The target is a DUF2147 domain-containing protein from Sphingomonadales. The site of interest is made mostly of beta strands, with a few loop residues, and presents a mix of hydrophobic and polar side chains.

Target sequence: MSRWNSGPIAAGLAFAALTVATPAQAADSIHGEWITQDRGAIIKISKCGANVCGRIHKYLVRPLNGVGQKDVNNPDKSLRSRKVLGIAILTGFKPDGDIWRGKIYDPKSGRTYRSEVSLISSDSLKMKGCVAFICQSQNWTRAK

Starting minibinder, 76 residues: MTLREIVEEVAERNGYEATLELTEEGYPVVTFIKEVDGETIETEFKPRTEEENEILMSMTLEDIENILRYFILSGI

Here is the predicted structure of the unmutated complex.
């Protein structure tokens, strides 16, 4: 007499879906308000779509052409009537290890440079602007 | 003038500290550092290709001085 035990007991492992909150520290580490090296302006670095951008937030020193000065040197003629105040000068920044890579626009020259940004400390940022193999660095200080 | 002589002369004439180092591939890397009004300006010439190396090695003293004078991000 053989008895068949029909009925597999599926020991359902209840996988508790632990949502691991990954730290967003690398993506947010350069966010905030930064004083430029010459202390003429504050740049606000924040998220812009999938990337990080920086905008001229306010002047600390009155510009020669006034706070209402226009983006007159922009190579795109349709952009020349916009105010310089509030434009994005840092655009398209993405993390690459300890460095953020993107572009920097200089409204004085109308030129855009390849750019790299990194933290020296929580309150000190190194910004590079590059043309080909030549780069110039600035240090920006976090505003309080 | 050799690149080293050019780098040293540019640095002396303009008040830079300068270094010239070689990469593993044997390319020169030139760095100029100057303090202006308590702020550090650092300019690096770092070729990564043979073509870029040839461009750097062909630069005159005047070429390098003009780059240092007119490659300015301070207007932001």
């Amino acid at each position: 007499m053989s008895r068949w035990n029909s009925g597999p007991i599926a020991a359902g492992l209840a996988f508790a879906a632990l949502t691991v909150a990954t730290p967003a520290q690398a993506a947010d580490s350069i966010h905030g308000e930064w004083i430029t090296q010459d202390r003429g302006a504050i740049i606000k670095i924040s998220k812009c779509g999938a990337n990080v951008c920086g905008r001229i937030h306010k002047y600390l020193v009155r510009p020669l052409n006034g706070v209402g000065q226009k983006d007159v040197n922009n190579p795109d003629k349709s952009l020349r009537s916009r105010k310089v105040l509030g434009i994005a000068i840092l655009t398209g920044f993405k993390p690459d290890g300890d460095i953020w890579r993107g572009k920097i626009y200089d409204p004085k020259s109308g030129r855009t440079y390849r750019s790299e940004v990194s933290l020296i400390s929580s309150d000190s940022l190194k910004m590079k602007g590059c043309v080909a193999f030549i780069c110039q660095s600035q240090n920006w200080t976090r505003a309080k | 003038m050799t690149l080293r002589e050019i780098v040293e002369e540019v640095a002396e004439r303009n008040g830079y500290e300068a270094t010239l180092e070689l990469t593993e591939e044997g390319y020169p890397v030139v760095t100029f550092i100057k303090e202006v009004d308590g702020e550090t300006i650092e300019t690096e010439f770092k070729p990564r290709t043979e073509e870029e190396n040839e461009i750097l090695m062909s630069m005159t003293l005047e070429d390098i001085e003009n780059i240092l004078r007119y490659f300015i991000l301070s207007g932001i």

All structures and binding outcomes here come from computation, not from measurement.

In the starting model, the binder's third strand pairs with the target through backbone hydrogen bonds to Cys135 and Ser137. The end of that strand, the following loop and the second helix gather around target Phe133. The binder's C-terminal loop lies across a surface that includes target Tyr113, Met127 and Gln136. Each variant makes one edit to the template, meaning the best design so far, which at first is the starting binder.

With L73T in place, the binder is predicted to match the template. Leu73, in the binder's C-terminal loop, rests against target Tyr113, Met127, Gln136 and Gln138. Threonine gives up that packing but keeps the backbone hydrogen bonds to both glutamines and adds a hydrogen bond to Gln136, which may offset the loss. A tie leaves the template unchanged.

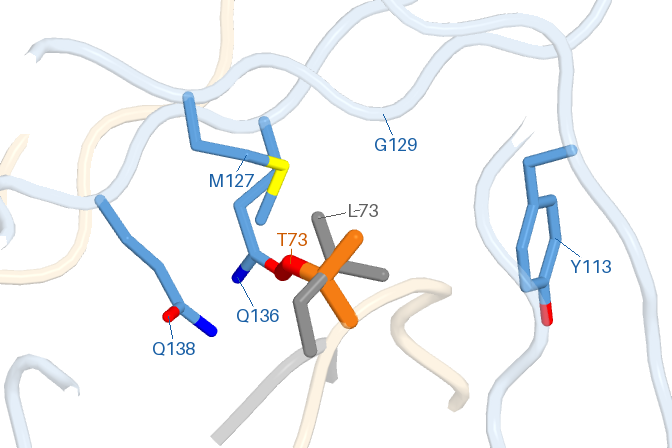
L73T, with the old side chain in gray, the new one in orange, and target Tyr113, Met127, Gly129, Gln136 and Gln138 in blue. Each close-up shows one of several predicted models, with close polar atoms joined by dashes; the description keeps to bonds found in a majority of the models.

With E42R, the binder is expected to bind about as tightly. This third-strand position pairs with target Ser137 through backbone atoms, which arginine supplies just as glutamate does. Binder Tyr70 also gains a backbone hydrogen bond to target Arg111, without evident benefit.

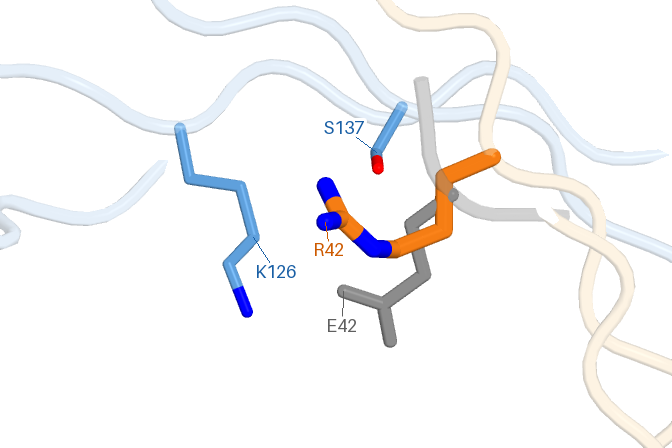
E42R beside target Lys126 and Ser137.

The short version for P47Y: likely much worse binding. Binder Pro47 sits in the loop after the third strand, against target Phe133, and tyrosine touches the same ring. Elsewhere, binder Met59 gains contact with Phe133, and binder Leu73 loses its packing against target Gln138. These shifts hardly explain so large a drop; proline's rigid backbone may help shape the loop.

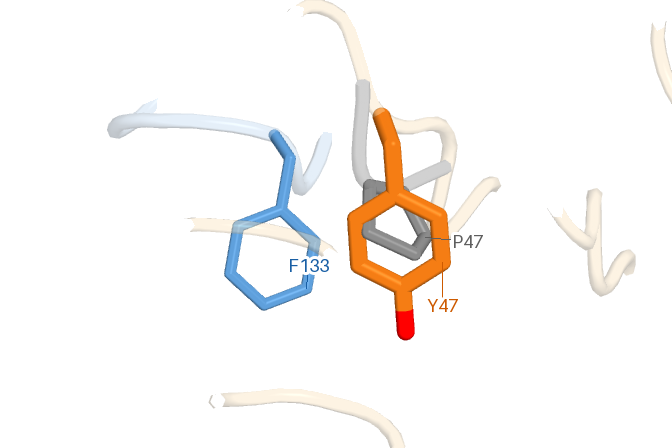
P47Y next to target Phe133.

There is reason to expect that T40Y makes binding neither stronger nor weaker. Thr40, on the binder's third strand, only grazes target Gln37 and Ser137. Tyrosine makes a backbone hydrogen bond to Gln37, but its large ring finds no steady partner, which may be why it adds nothing.

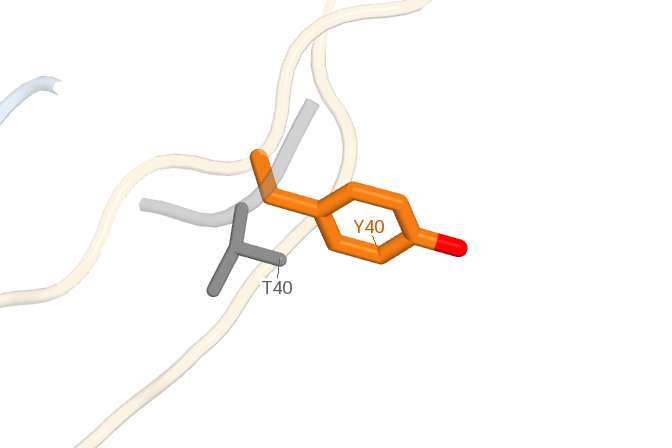
T40Y, with no target residue near enough to draw.

If F45A is made, binding is likely to be comparable. Phe45, at the end of the binder's third strand, contacts target Phe133 and Ile134, while alanine reaches only Phe133. The binder's tail also shifts: Ile72 meets target Gln136 and Ser74 gains a backbone hydrogen bond to target Asp106, while Leu73 loses target Met127 and Ile76 loses target Ile104. Binder Glu39 approaches the like-charged target Asp38. On balance, the ring at position 45 appears dispensable.

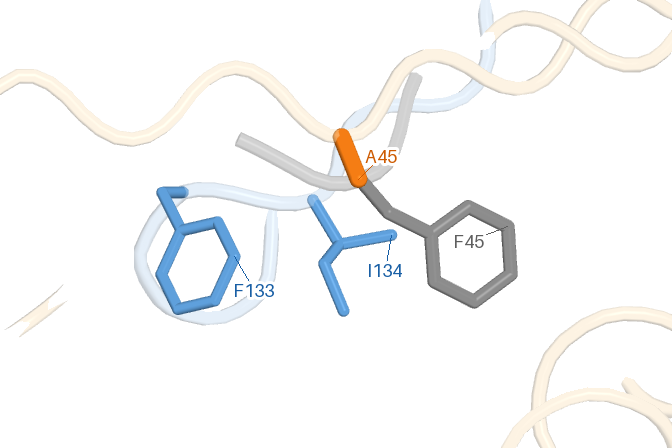
F45A with target Phe133 and Ile134.

For P47N, the computed call is worse binding. Asparagine keeps this loop's contact with target Phe133, and binder Leu73 again loses its packing against target Gln138. A large aromatic residue and a small polar one both fall short while still touching Phe133, which suggests that proline's restraint on the backbone matters.

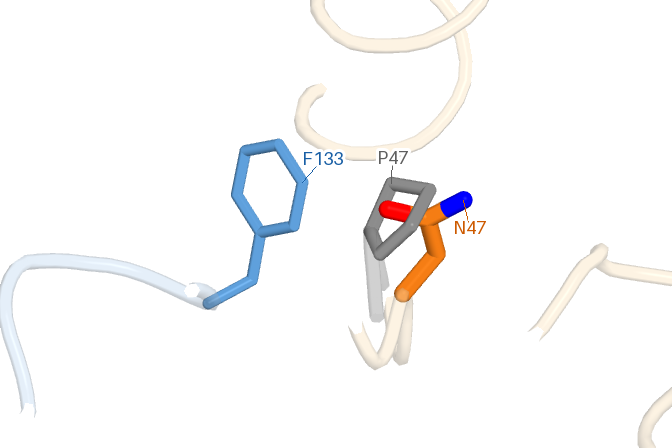
P47N next to target Phe133.

With E39L in place, the binder is predicted to outperform the template. Glu39, on the binder's third strand, lies against target Gln37 and hydrogen-bonds to the backbone of target Asp38. Leucine gives up that bond and nestles against both residues. A plausible reason for the gain is that it adds packing while removing a negative charge beside an aspartate. Binder Leu73 loses its packing against target Gln138 here too, so that loss alone is unlikely to explain the results at position 47. E39L joins the template.

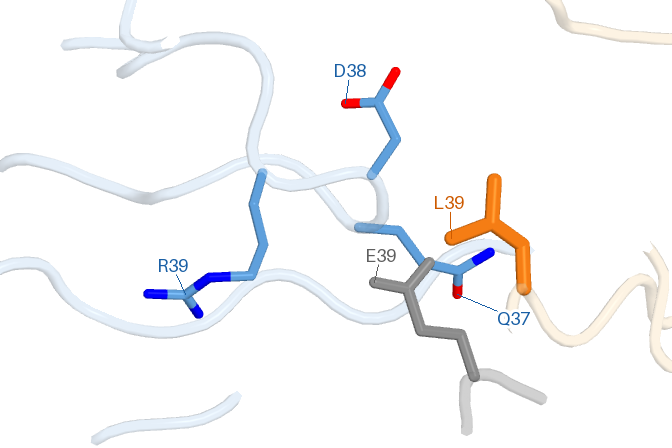
E39L with target Gln37, Asp38 and Arg39.

With T40K, the binder is expected to bind about as tightly as the new template. Binder Thr40 now makes a backbone hydrogen bond to target Gln37, and lysine preserves it. As with tyrosine, the side chain seems to have little to do at the interface.

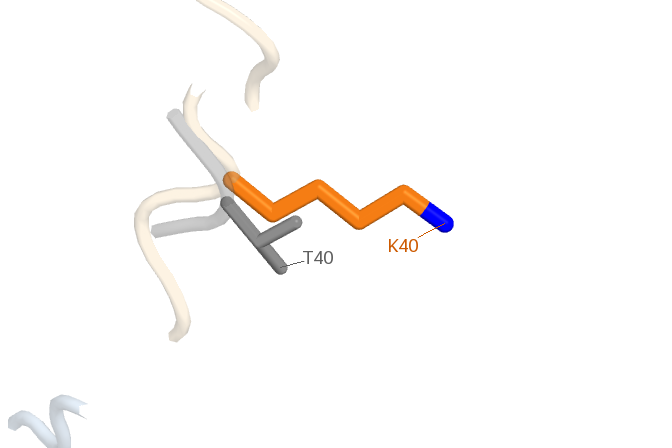
T40K, with no target residue within drawing distance.

The short version for S74F: likely no change. Ser74, in the binder's tail, makes a backbone hydrogen bond to target Asp106. Phenylalanine loses it and only brushes target Asp106, Lys108 and Gln138. Either the bond contributes little or these light contacts make up for it.

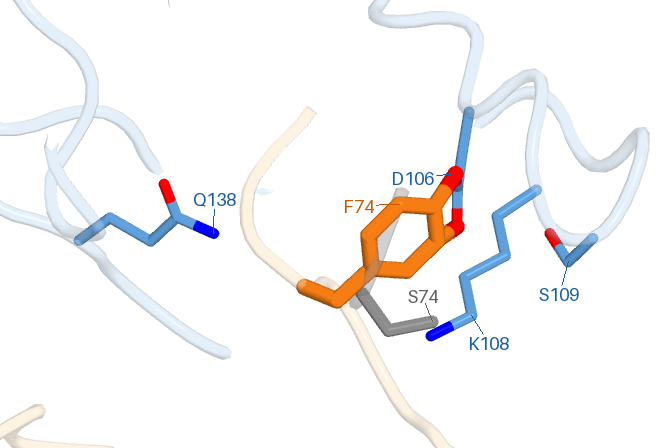
S74F among target Asp106, Lys108, Ser109 and Gln138.

There is reason to expect that E42N leaves binding about where it is. The binder's backbone pairing with target Ser137 persists. Negative, positive and neutral side chains all fare alike here, as befits a strand position that works through its main chain.

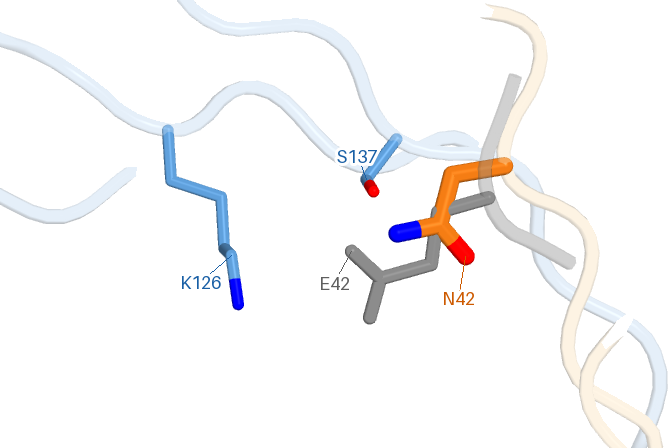
E42N beside target Lys126 and Ser137.

If E44W is made, binding is likely to be poorer. In the template, third-strand Glu44 forms a salt bridge with target Lys128 and pairs with the backbone of target Cys135. Tryptophan keeps the pairing and spreads over target Lys128, Cys135, Gln136 and Ser137, but cannot make the salt bridge. Binder Ile41 gains target Gln37, while binder Leu39 loses target Asp38, and binder Leu73 loses target Tyr113 and its backbone bond to Gln136. The added bulk apparently cannot repay the lost charge pair and these disturbances.

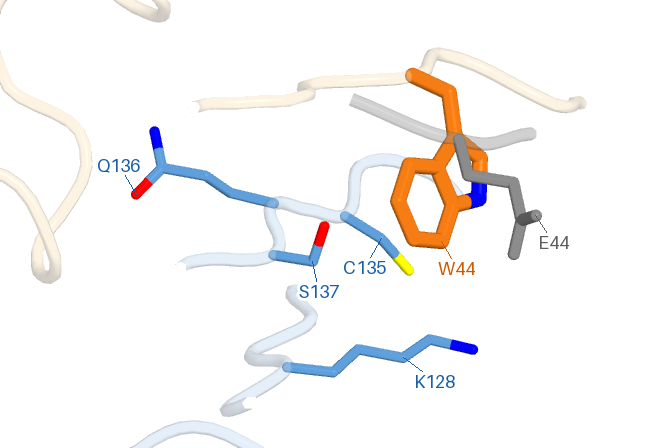
E44W with target Lys128, Cys135, Gln136 and Ser137.

For F45P, the computed call is far worse binding. Proline keeps contact with target Ile134 but loses Phe133. Binder Arg48 comes near the like-charged target Arg101, and binder Phe71 gains contact with target Gly129. Since alanine is tolerated, the missing aromatic ring is an unlikely cause. More probably, proline, with its restricted geometry and no amide hydrogen, distorts the strand between two residues that pair with the target's backbone.

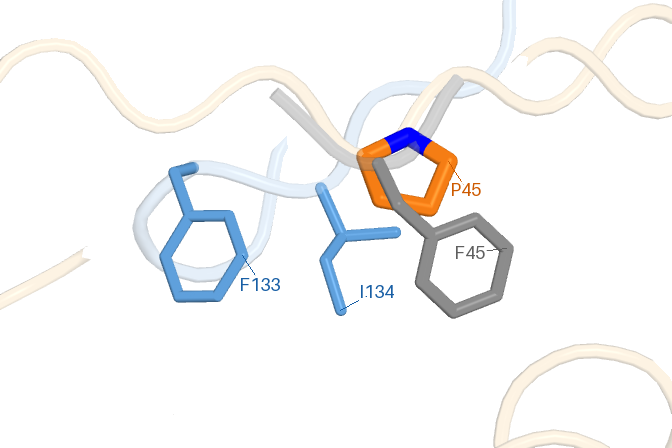
F45P with target Phe133 and Ile134.

With I55L in place, the binder is predicted to be level with the template. Ile55, in the binder's second helix, leans on target Phe133, and leucine does the same. The contact seems to accept either shape of these equally sized hydrophobic residues.

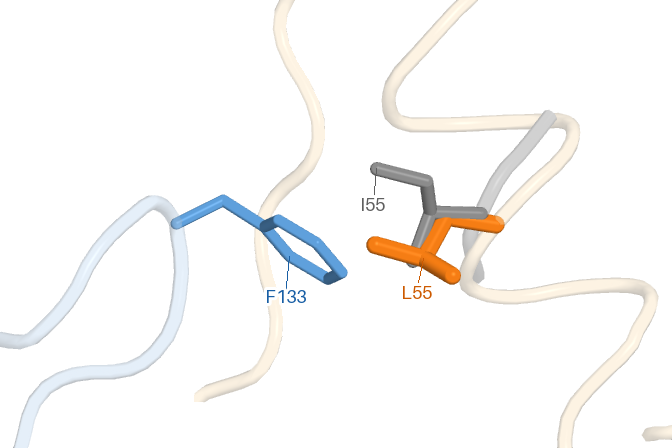
I55L next to target Phe133.

With I76R, the binder is expected to bind less tightly. Ile76, the binder's last residue, settles against target Ile89, Ile104, Asp106 and Trp140. Arginine makes only glancing contact with target Asp38, Ile89, Asp106 and Lys108. The largely hydrophobic patch probably suits a long, charged side chain poorly, even with aspartates nearby.

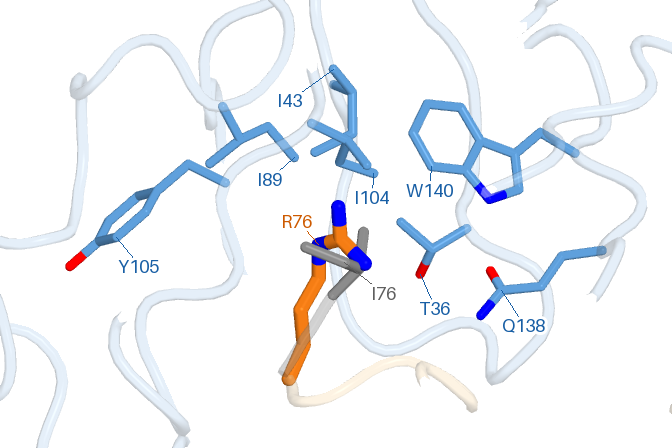
I76R with target residues including Ile89, Ile104 and Trp140.

The short version for E52D: likely similar binding. Glu52, in the binder's second helix, lies against target Phe133. Aspartate is one methylene shorter but keeps both the charge and the contact, so the extra reach appears unnecessary.

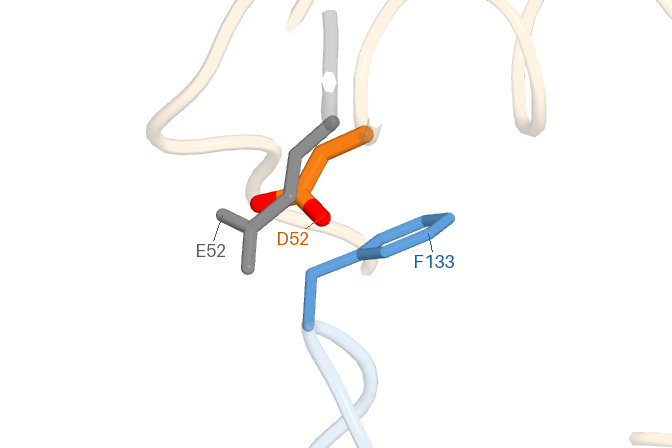
E52D next to target Phe133.

There is reason to expect that L39F neither strengthens nor weakens binding. Phenylalanine covers target Gln37 and Asp38 as leucine does, and binder Ser74 gains a hydrogen bond to target Asp106. This fits the idea that position 39 benefits from a nonpolar side chain without needing one exact shape. The template keeps leucine.

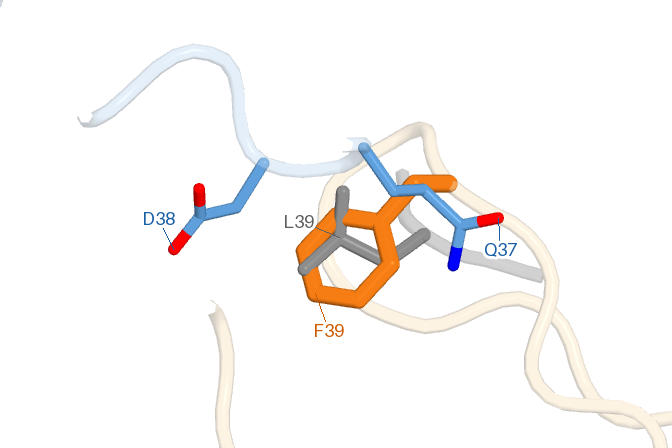
L39F with target Gln37 and Asp38.

If F45D is made, binding is likely to be far poorer. The binder can no longer be placed reliably on the target, so there are no new contacts to interpret. The original phenylalanine sits against target Phe133 and Ile134, and a reasonable inference is that a carboxylate there would shed water with no partner to compensate, a cost that alanine avoids.

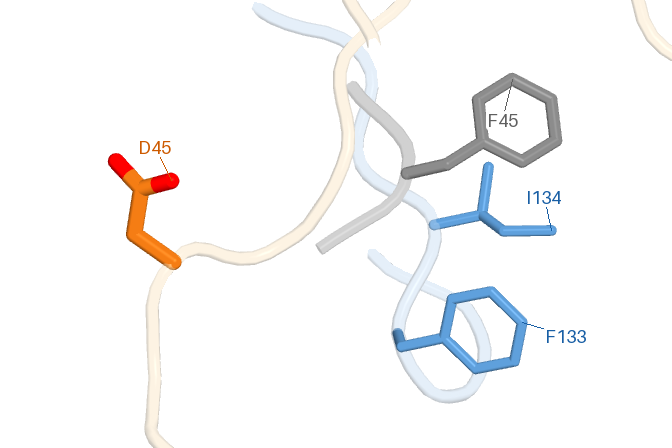
F45D laid onto the earlier design's pose, with target Phe133 and Ile134.

For G75V, the computed call is better binding. Gly75, in the binder's tail, makes a backbone hydrogen bond to target Asp106. Valine exchanges it for light contacts with target Ile89, Ile104, Met127, Gln138 and Trp140, while binder Ser74 gains a hydrogen bond to Asp106. Such faint contacts do not settle the cause, but valine may partly cover the hydrophobic patch or stiffen the tail. G75V joins E39L in the template.

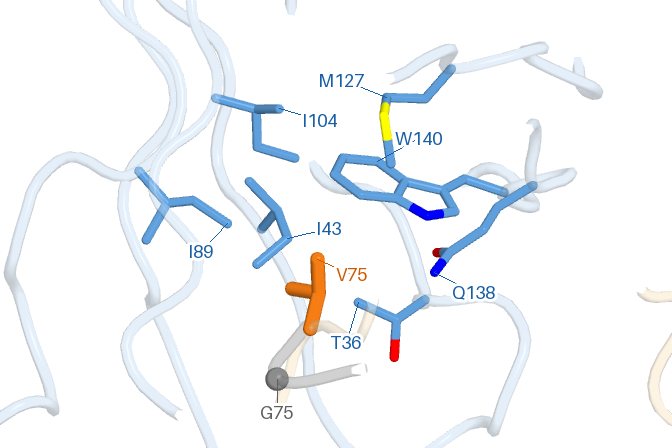
G75V with target residues including Ile89, Ile104, Met127, Gln138 and Trp140.

With L73K in place, the binder is predicted to underperform the template. Binder Leu73 lies against target Tyr113, Met127 and Gln136, with backbone hydrogen bonds to Gln136 and Gln138; lysine holds no lasting contact. Binder Thr43 also loses its hydrogen bond to target Gln136, binder Phe71 its contact with target Cys135, and binder Ser74 its backbone bond to target Asp106, although binder Tyr70 gains target Arg111 and Tyr113. Threonine, tolerated in the starting binder, keeps the backbone bonds at position 73, so the likely problem is that lysine dislodges the loop.

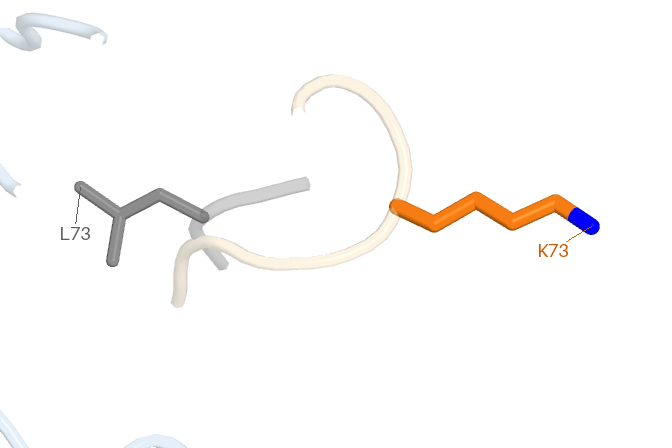
L73K, with the old binder laid onto the new pose and no target residue near enough to draw.

The best design overall carries E39L and G75V. It is predicted to bind far better than the starting binder, and its interface is modelled with confidence.

Final sequence: MTLREIVEEVAERNGYEATLELTEEGYPVVTFIKEVDGLTIETEFKPRTEEENEILMSMTLEDIENILRYFILSVI

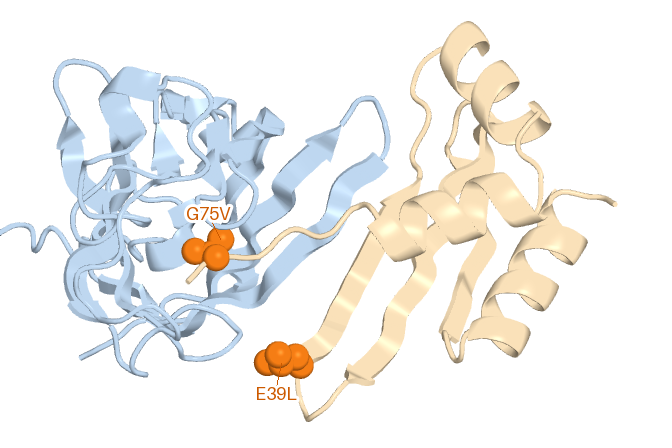
The whole final complex, with the target in pale blue, the binder in pale orange, and the side chains changed by E39L and G75V as orange spheres.

The predictions favor a binder whose backbone at positions 42, 44 and 46 pairs with target Ser137, Cys135 and Phe133. Along the binder's third strand, they favor a nonpolar residue at 39, leucine or phenylalanine, beside target Asp38, and glutamate over tryptophan at 44, facing target Lys128. Positions 40 and 42 accept quite different side chains.

Around target Phe133, they favor proline at binder position 47 and accept phenylalanine or alanine at 45, either acidic residue at 52, and isoleucine or leucine at 55. Binder Leu56, Ile67 and Phe71 add hydrophobic contacts, and Thr43 hydrogen-bonds to target Gln136, though no variant tests these positions.

In the binder's tail, the predictions favor leucine or threonine at 73, which keep the backbone bonds to target Gln136 and Gln138, and valine over glycine at 75. Isoleucine is preferred to arginine at 76, although that comparison precedes G75V and Ile76 is not among the final model's main contacts. The choices they disfavor are proline or aspartate at 45, tyrosine or asparagine at 47, and long, positively charged side chains at 73 or 76, where the tail meets the target's hydrophobic surface.